Mutating a nanobody against a DUF370 domain-containing protein

Target, a DUF370 domain-containing protein from Bacillales: MYVDVGFSNYVEANKIVTISRPDSSPIRRMAQKAKEEGRYIDLTQGKKTRSVIVSSDQKGTIIIGSAVQTSTIISRLDRARAKYDSASIGEIKTLELIGEGSSEQ

Starting nanobody, numbered sequentially along its chain: QVQLQESGGGLVQAGGSLRLSCAVSGSTSNIFRVDWYRQAPGKQRELVASLYNGLLMVYADSVKGRFTITRDNAKNTVYLQMNSLKPEDTAVYYCHALELPSPGSGNHEYYWGQGTQVTVSS

In silico complex, binder last:
């Protein structure tokens, strides 16, 4: 299941490690190192970064800069999880993309 | 060391659908990202969609809501599902793969497929 992190760009919800504000020193250092390593994905389309998302699997970690506020991403993630849990209980459906389309919040 | 083979192109009427496939073979363990690009006659090659393994899907504005990039891990195949096709989607579609460099190297390796023609008639 996937979560819209701005402008109809989608992150696998089960691979999100953290969702953070961009303004702490550890997050800024992590983002800078990721940029130097080619692992930072800027999805803001030039707008102000409002969240930093860490996503990871066995092949590695990416750091995503999003113009969507952390609370909005968390709300989208909760909605995606609720649909997944409902499908696991008694409905078998193809997983759907969850989001509010191609806009910043 | 990595080979990409596209398939699934063809002729389709406007409003129709196609699914492109990109079979990825060879030494695939370091593949970081698989992309679809397209090139219309007389135009620059443009990015259509990117799949960062199982982590992130990114789309060009012109295809958002109509195209979906997916992966079948068992088959090492990346798909581009193209719905609500328009004549302006007519192009050669290319699969592209990016490796992460080895530790200590600063260089990414890139691989291109040969392309598959998509033609959307009005």
């Amino acid at each position: 299941m996937y979560v819209d992190v701005g402008f109809s760009n989608y992150v696998e919800a089960n691979k999100i490690v953290t969702i953070s504000r961009p303004d702490s020193s550890p997050i800024r250092r992590m983002a800078q190192k990721a940029k130097e390593e080619g692992r930072y994905i800027d999805l803001t389309q030039g707008k102000k970064t409002r969240s930093v998302i860490v996503s990871s699997d066995q092949k590695g970690t990416i750091i995503i800069g999003s113009a969507v506020q952390t609370s909005t991403i968390i709300s989208r993630l909760d909605r995606a999880r609720a649909k997944y849990d409902s499908a696991s209980i008694g409905e078998i459906k193809t997983l759907e993309l969850i989001g509010e389309g191609s806009s910043e919040q | 060391q990595v080979q990409l083979q596209e398939s699934g192109g063809g002729l389709v009427q406007a409003g129709g659908s196609l699914r492109l496939s990109c079979a990825v073979s060879g030494s695939t363990s370091n593949i970081f990202r698989v992309d679809w690009y397209r090139q219309a006659p007389g135009k620059q090659r443009e990015l259509v969609a990117s799949l960062y393994n199982g982590l992130l899907m990114v789309y060009a504005d012109s295809v958002k809501g109509r195209f979906t990039i997916t992966r079948d891990n068992a088959k090492n195949t990346v798909y581009l599902q193209m719905n609500s096709l328009k004549p302006e989607d007519t192009a050669v579609y290319y699969c592209h793969a990016l490796e992460l460099p080895s530790p200590g190297s600063g260089n990414h390796e890139y691989y291109w497929g040969q392309g598959t023609q998509v033609t959307v008639s009005s």

All structures, and all verdicts on whether a mutation helps, harms or preserves binding, are computed rather than measured.

Q: Is Leu55Gly/Leu100Ile, in CDR2 and CDR3 of the starting nanobody, expected to enhance or reduce affinity?

A: It is expected to reduce it. Leu55 lies against target Lys15, Ser55, Ser56, Asp57 and Ile62, and forms a backbone hydrogen bond with target Glu12. Glycine keeps neither the packing nor the bond, Ile100 loses leucine's contact with target Arg39, and the nanobody shifts. Either mutation could be responsible.

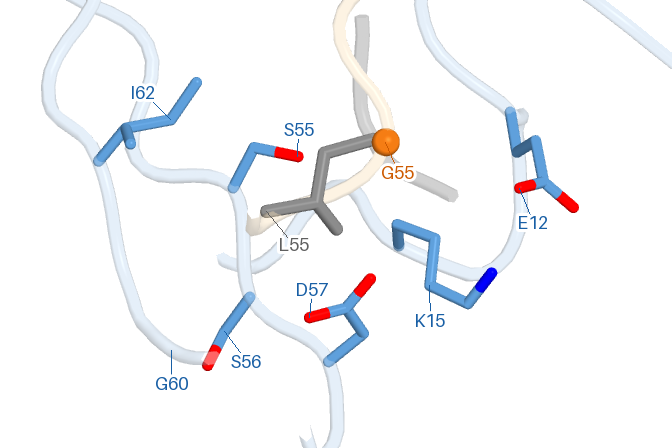
Leu55Gly near target Glu12, Lys15 and Ile62, with the old side chain gray, the new one orange and target residues blue. The close-ups each come from a single predicted structure, whose polar contacts are dashed; the description keeps to bonds found in a majority of the models.

Q: Does Leu56Ile, in CDR2, tend to improve or spoil predicted binding?

A: It spoils it badly, leaving no reliable model of the complex. Leu56 sits in a hydrophobic patch of target Ile41, Leu43, Ile62 and Ile64. Isoleucine is just as oily but branches nearer the backbone, so the patch probably selects for shape.

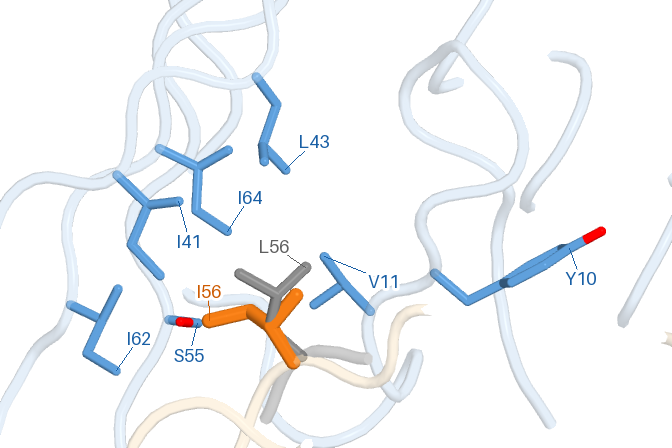
Leu56Ile with target Ile41, Leu43, Ile62 and Ile64.

Q: Predict the direction in which Leu100Phe shifts affinity.

A: Downward; predicted affinity drops sharply. Leu100 rests against target Arg39, whereas the variant cannot be placed with confidence. A rigid ring may fit poorly there.

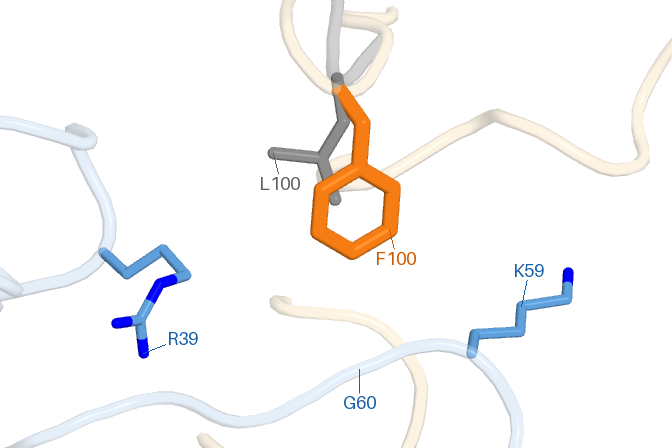
Leu100Phe with target Arg39, Lys59 and Gly60.

Q: Is Asn53Leu, in CDR2, expected to enhance or reduce affinity?

A: It is expected to reduce it greatly, and no dependable binding arrangement emerges. Asn53 only grazes target Asp57 and Lys59, so its contacts do not explain the loss.

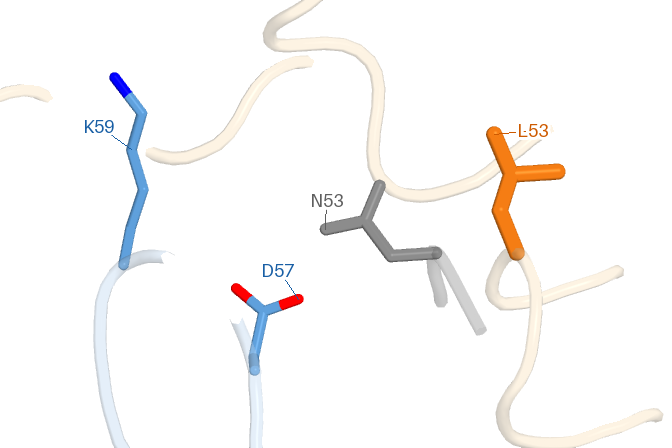
Asn53Leu with target Asp57 and Lys59.

Q: Would Gly106Pro, in CDR3, improve or spoil modelled binding?

A: It improves it, and this variant becomes the parent. Neither residue touches the target consistently. Proline restricts the backbone and might steady the loop, but the contacts offer no explanation.

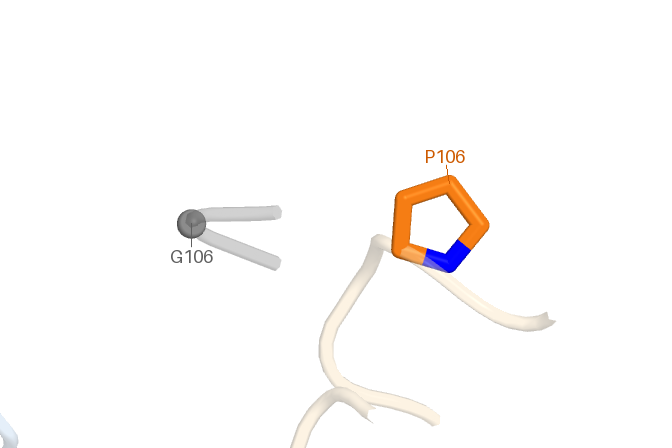
Gly106Pro, with the old binder laid onto the new pose and no target residue close enough to draw.

Q: Which way does Tyr52Val/Val58Leu, in CDR2, shift affinity?

A: Steeply downward, by prediction, and the complex becomes uncertain. In the parent, Tyr52 leans on target Ile41 and Val58 on target Leu43. Shrinking one while enlarging the other may upset the fit along this hydrophobic surface, though their effects cannot be separated.

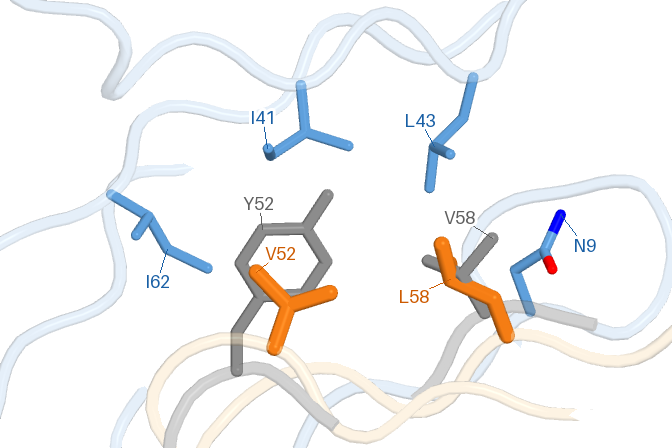
Tyr52Val/Val58Leu with target Asn9, Ile41, Leu43 and Ile62.

Q: Is Asn53Leu/Gly54Asp expected to be affinity-enhancing or affinity-reducing?

A: It is expected to be enhancing, and both mutations join Pro106 in the parent. Leu53 keeps the contact with target Lys59 and adds target Gly60. Where glycine only skims the surface, Asp54 forms a salt bridge with target Lys59 and a backbone hydrogen bond to target Asp57, despite their like charges. Binder Asn73 also bonds to that lysine, while binder Asp61 loses its bond to target Gln45. Since Asn53Leu alone fares badly in the starting design, its effect seems to depend on Asp54, Pro106 or both.

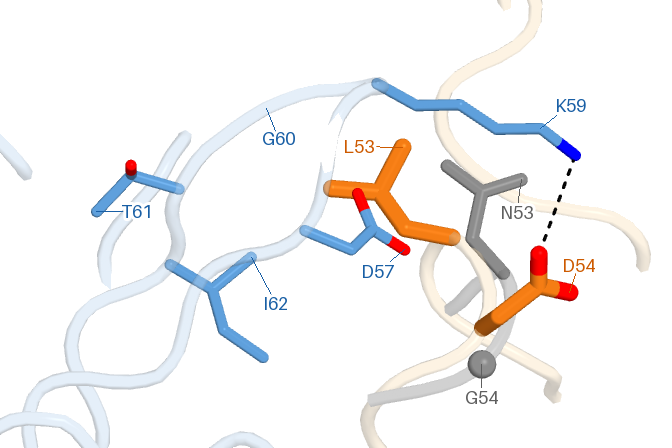
Asn53Leu/Gly54Asp with target Asp57, Lys59 and Gly60.

Q: Does Asp54Tyr tend to improve or spoil predicted binding?

A: It tends to spoil it. Tyrosine retains the backbone bond and lies against target Asp57 and Lys59, but the salt bridge goes, as does the bond from binder Asn73. Pairing with the lysine's charge appears to be worth more than added packing and relief from the nearby aspartate.

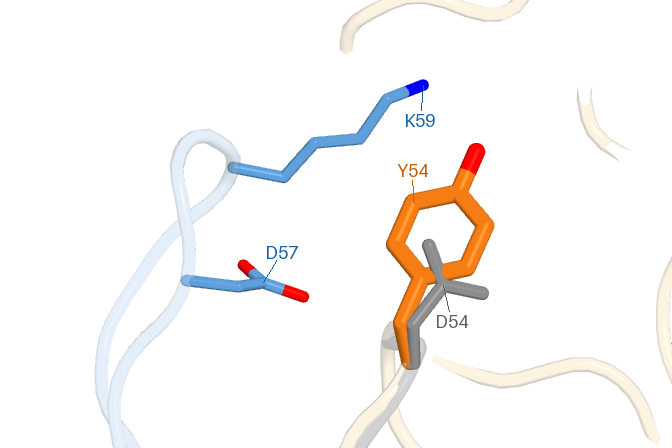
Asp54Tyr with target Asp57 and Lys59.

Q: Predict the direction in which Val58Ser shifts affinity.

A: Neither direction; predicted affinity is about the same, and the parent keeps valine. Serine trades packing against target Asn9 and Leu43 for a hydrogen bond to Asn9. As the nanobody shifts, its Tyr59 gains a backbone bond with target Ser8, while its Phe32 leaves target Arg39 and Ile62. The gains and losses seem to cancel.

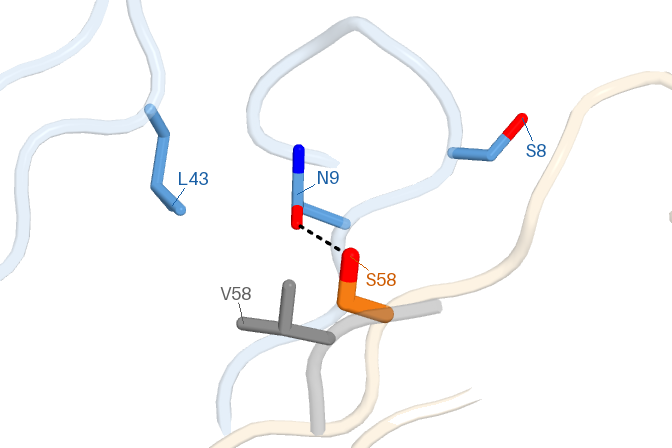
Val58Ser with target Ser8, Asn9 and Leu43.

Q: Is Tyr52Phe/Tyr59Asn, in CDR2, expected to enhance or reduce affinity?

A: It is expected to reduce it greatly. Phe52 still meets target Ile41. Asn59 keeps the backbone bond to target Asn9 but loses the ring's contact with target Tyr10. Binder Val58 also parts from target Leu43, and framework Lys64 from target Phe7. Losing the ring at 59 is a plausible cause, but the missing hydroxyl at 52 may matter too.

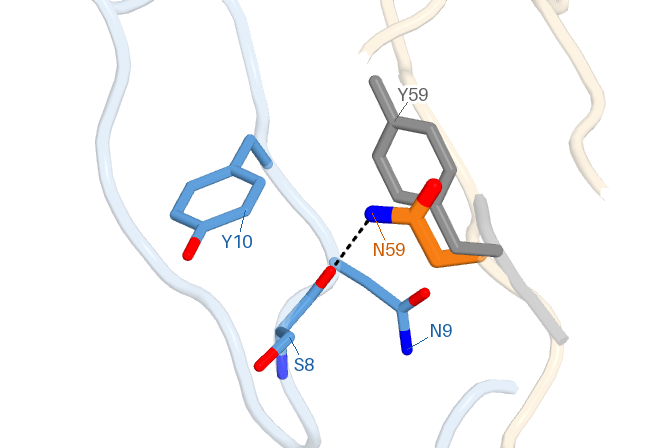
Tyr59Asn with target Ser8, Asn9 and Tyr10.

Q: Would Leu53Gln/Leu55Ala improve or spoil modelled binding?

A: It spoils it severely. Gln53 gains a hydrogen bond to the backbone of target Lys59 but leaves target Gly60. Ala55 preserves the backbone bond with target Glu12 yet gives up all of leucine's packing. Binder Asp54 switches its backbone bond from target Asp57 to Lys15, and binder Asn73 releases target Lys59. The new polar contacts apparently cannot offset the losses, though neither mutation is tested alone.

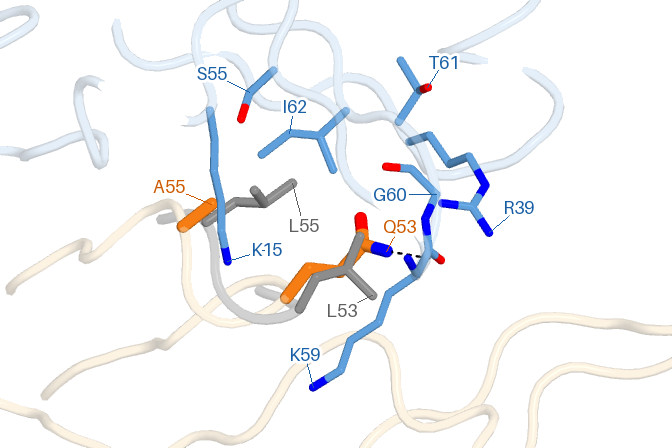
Leu53Gln/Leu55Ala with target Lys15, Ser55, Lys59 and Ile62.

Q: In which direction does Tyr52Arg/Asp54Ser move affinity?

A: Far downward, by prediction, with no trustworthy placement on the target. Arginine brings a charge to the position facing hydrophobic target Ile41, and serine cannot form the salt bridge with target Lys59. Either could be costly.

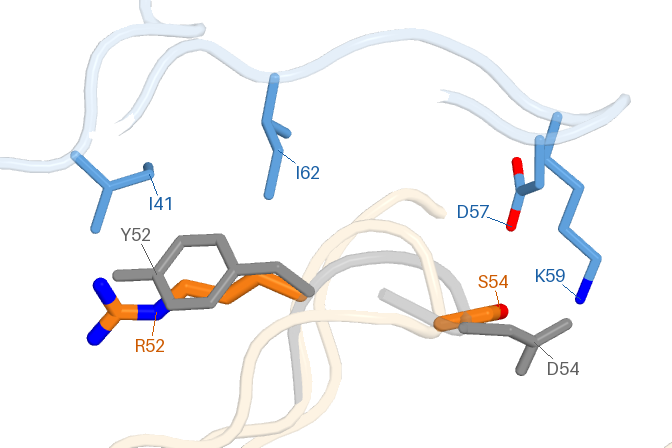
Tyr52Arg/Asp54Ser laid onto the earlier design's pose, with target Ile41, Asp57, Lys59 and Ile62.

Q: Is Phe32Tyr/Tyr52Trp, in CDR1 and CDR2, expected to enhance or reduce affinity?

A: It is expected to reduce it greatly. Tyr32 touches target Arg39 and Ile62 as phenylalanine does, and Trp52 keeps target Ile41 while adding Ile62. Crowding by the larger side chains is possible, but the contacts do not account for the drop.

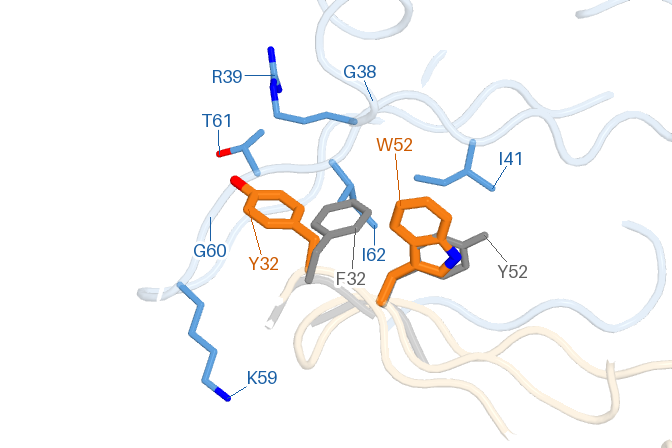
Phe32Tyr/Tyr52Trp with target Arg39, Ile41 and Ile62.

Q: Does Leu53Asn/Met57Leu, in CDR2, tend to improve or spoil predicted binding?

A: It tends to spoil it. Asn53 stays by target Lys59 but exchanges target Gly60 for Asp57, and binder Asn73 loses its bond to the lysine. Leu57 keeps methionine's contact with target Tyr2 and backbone bond with target Tyr10, adding packing on the latter. The lost contacts hint at the reversion at 53, without isolating it.

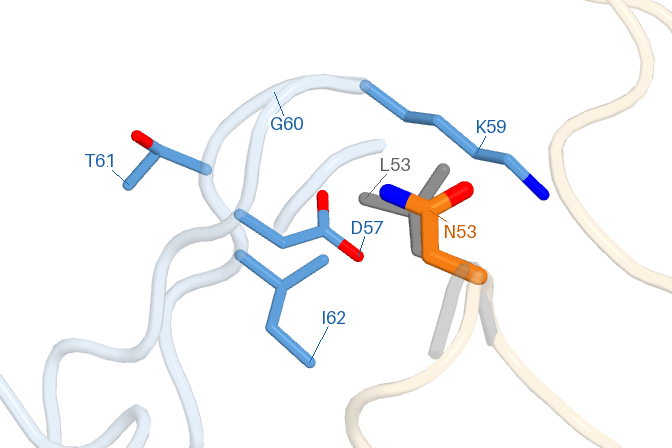
Leu53Asn with target Asp57, Lys59 and Gly60.

Q: Predict the direction in which Leu55Trp shifts affinity.

A: Upward; predicted affinity rises, and Trp55 is carried into the parent. Tryptophan retains leucine's contacts, including the backbone bond with target Glu12, while reaching target Gly60 and hydrogen bonding to target Ser55. A broad ring with a polar NH seems to suit this partly polar site. Binder Leu53 moves from target Lys59 to Ile62, and binder Asp61 regains target Gln45. The apparent price is modest: binder Asp54 loses its backbone bond to target Asp57, and binder Leu56 its contact with target Leu43.

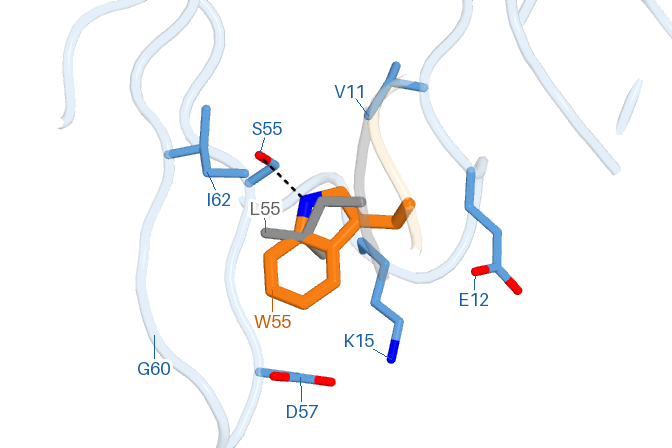
Leu55Trp with target Glu12, Lys15, Ser55, Gly60 and Ile62.

Q: Is Val58Ser/His108Phe, in CDR2 and CDR3, expected to enhance or reduce affinity?

A: It is expected to reduce it greatly, and no convincing complex is found. Val58 touches target Asn9 and Leu43, while His108 has no lasting target contact. The earlier tolerance of Ser58 casts suspicion on Phe108, but the parent has since gained Trp55, so the cause remains open.

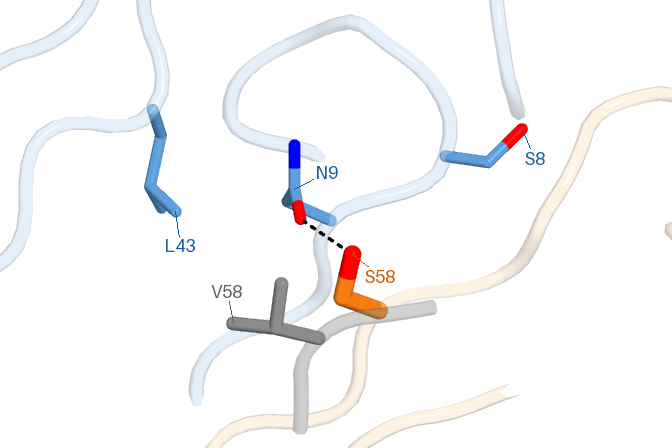
Val58Ser with target Ser8, Asn9 and Leu43.

The best design carries Asn53Leu/Gly54Asp/Leu55Trp/Gly106Pro. It has a confidently modelled interface and is predicted to bind far better than the start.

Its sequence: QVQLQESGGGLVQAGGSLRLSCAVSGSTSNIFRVDWYRQAPGKQRELVASLYLDWLMVYADSVKGRFTITRDNAKNTVYLQMNSLKPEDTAVYYCHALELPSPGSPNHEYYWGQGTQVTVSS

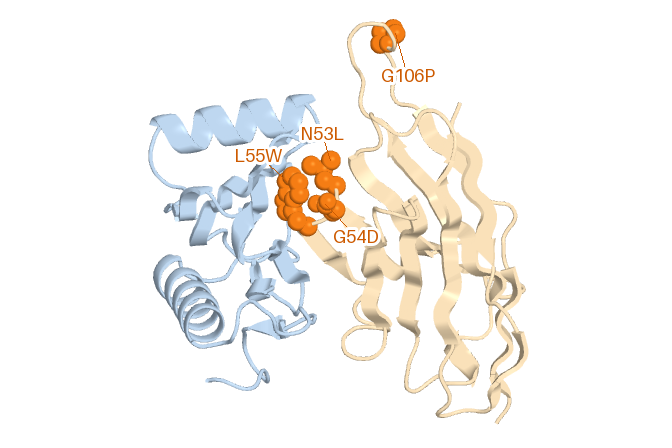
The final complex, target pale blue and binder pale orange, with side chains that differ from the start as orange spheres.

The predictions favor an interface carried by CDR2, with backbone bonds from binder residues 55, 57 and 59 to target strand residues Glu12, Tyr10 and Asn9. On the binder, they favor a large side chain at 55, best of all tryptophan, and leucine at 56 against the target's isoleucines. They also favor aspartate at 54 to pair with target Lys59, accompanied by leucine at 53, and proline at 106, away from the interface.

Binder Phe32, Tyr52, Met57, Tyr59 and Leu100 are best kept, though most are changed only in pairs. Position 58 accepts valine or, in one setting, serine. The predictions argue against shrinking 55, removing the charge at 54, placing isoleucine at 56 or phenylalanine at 100, and enlarging the rings at 32 and 52 together.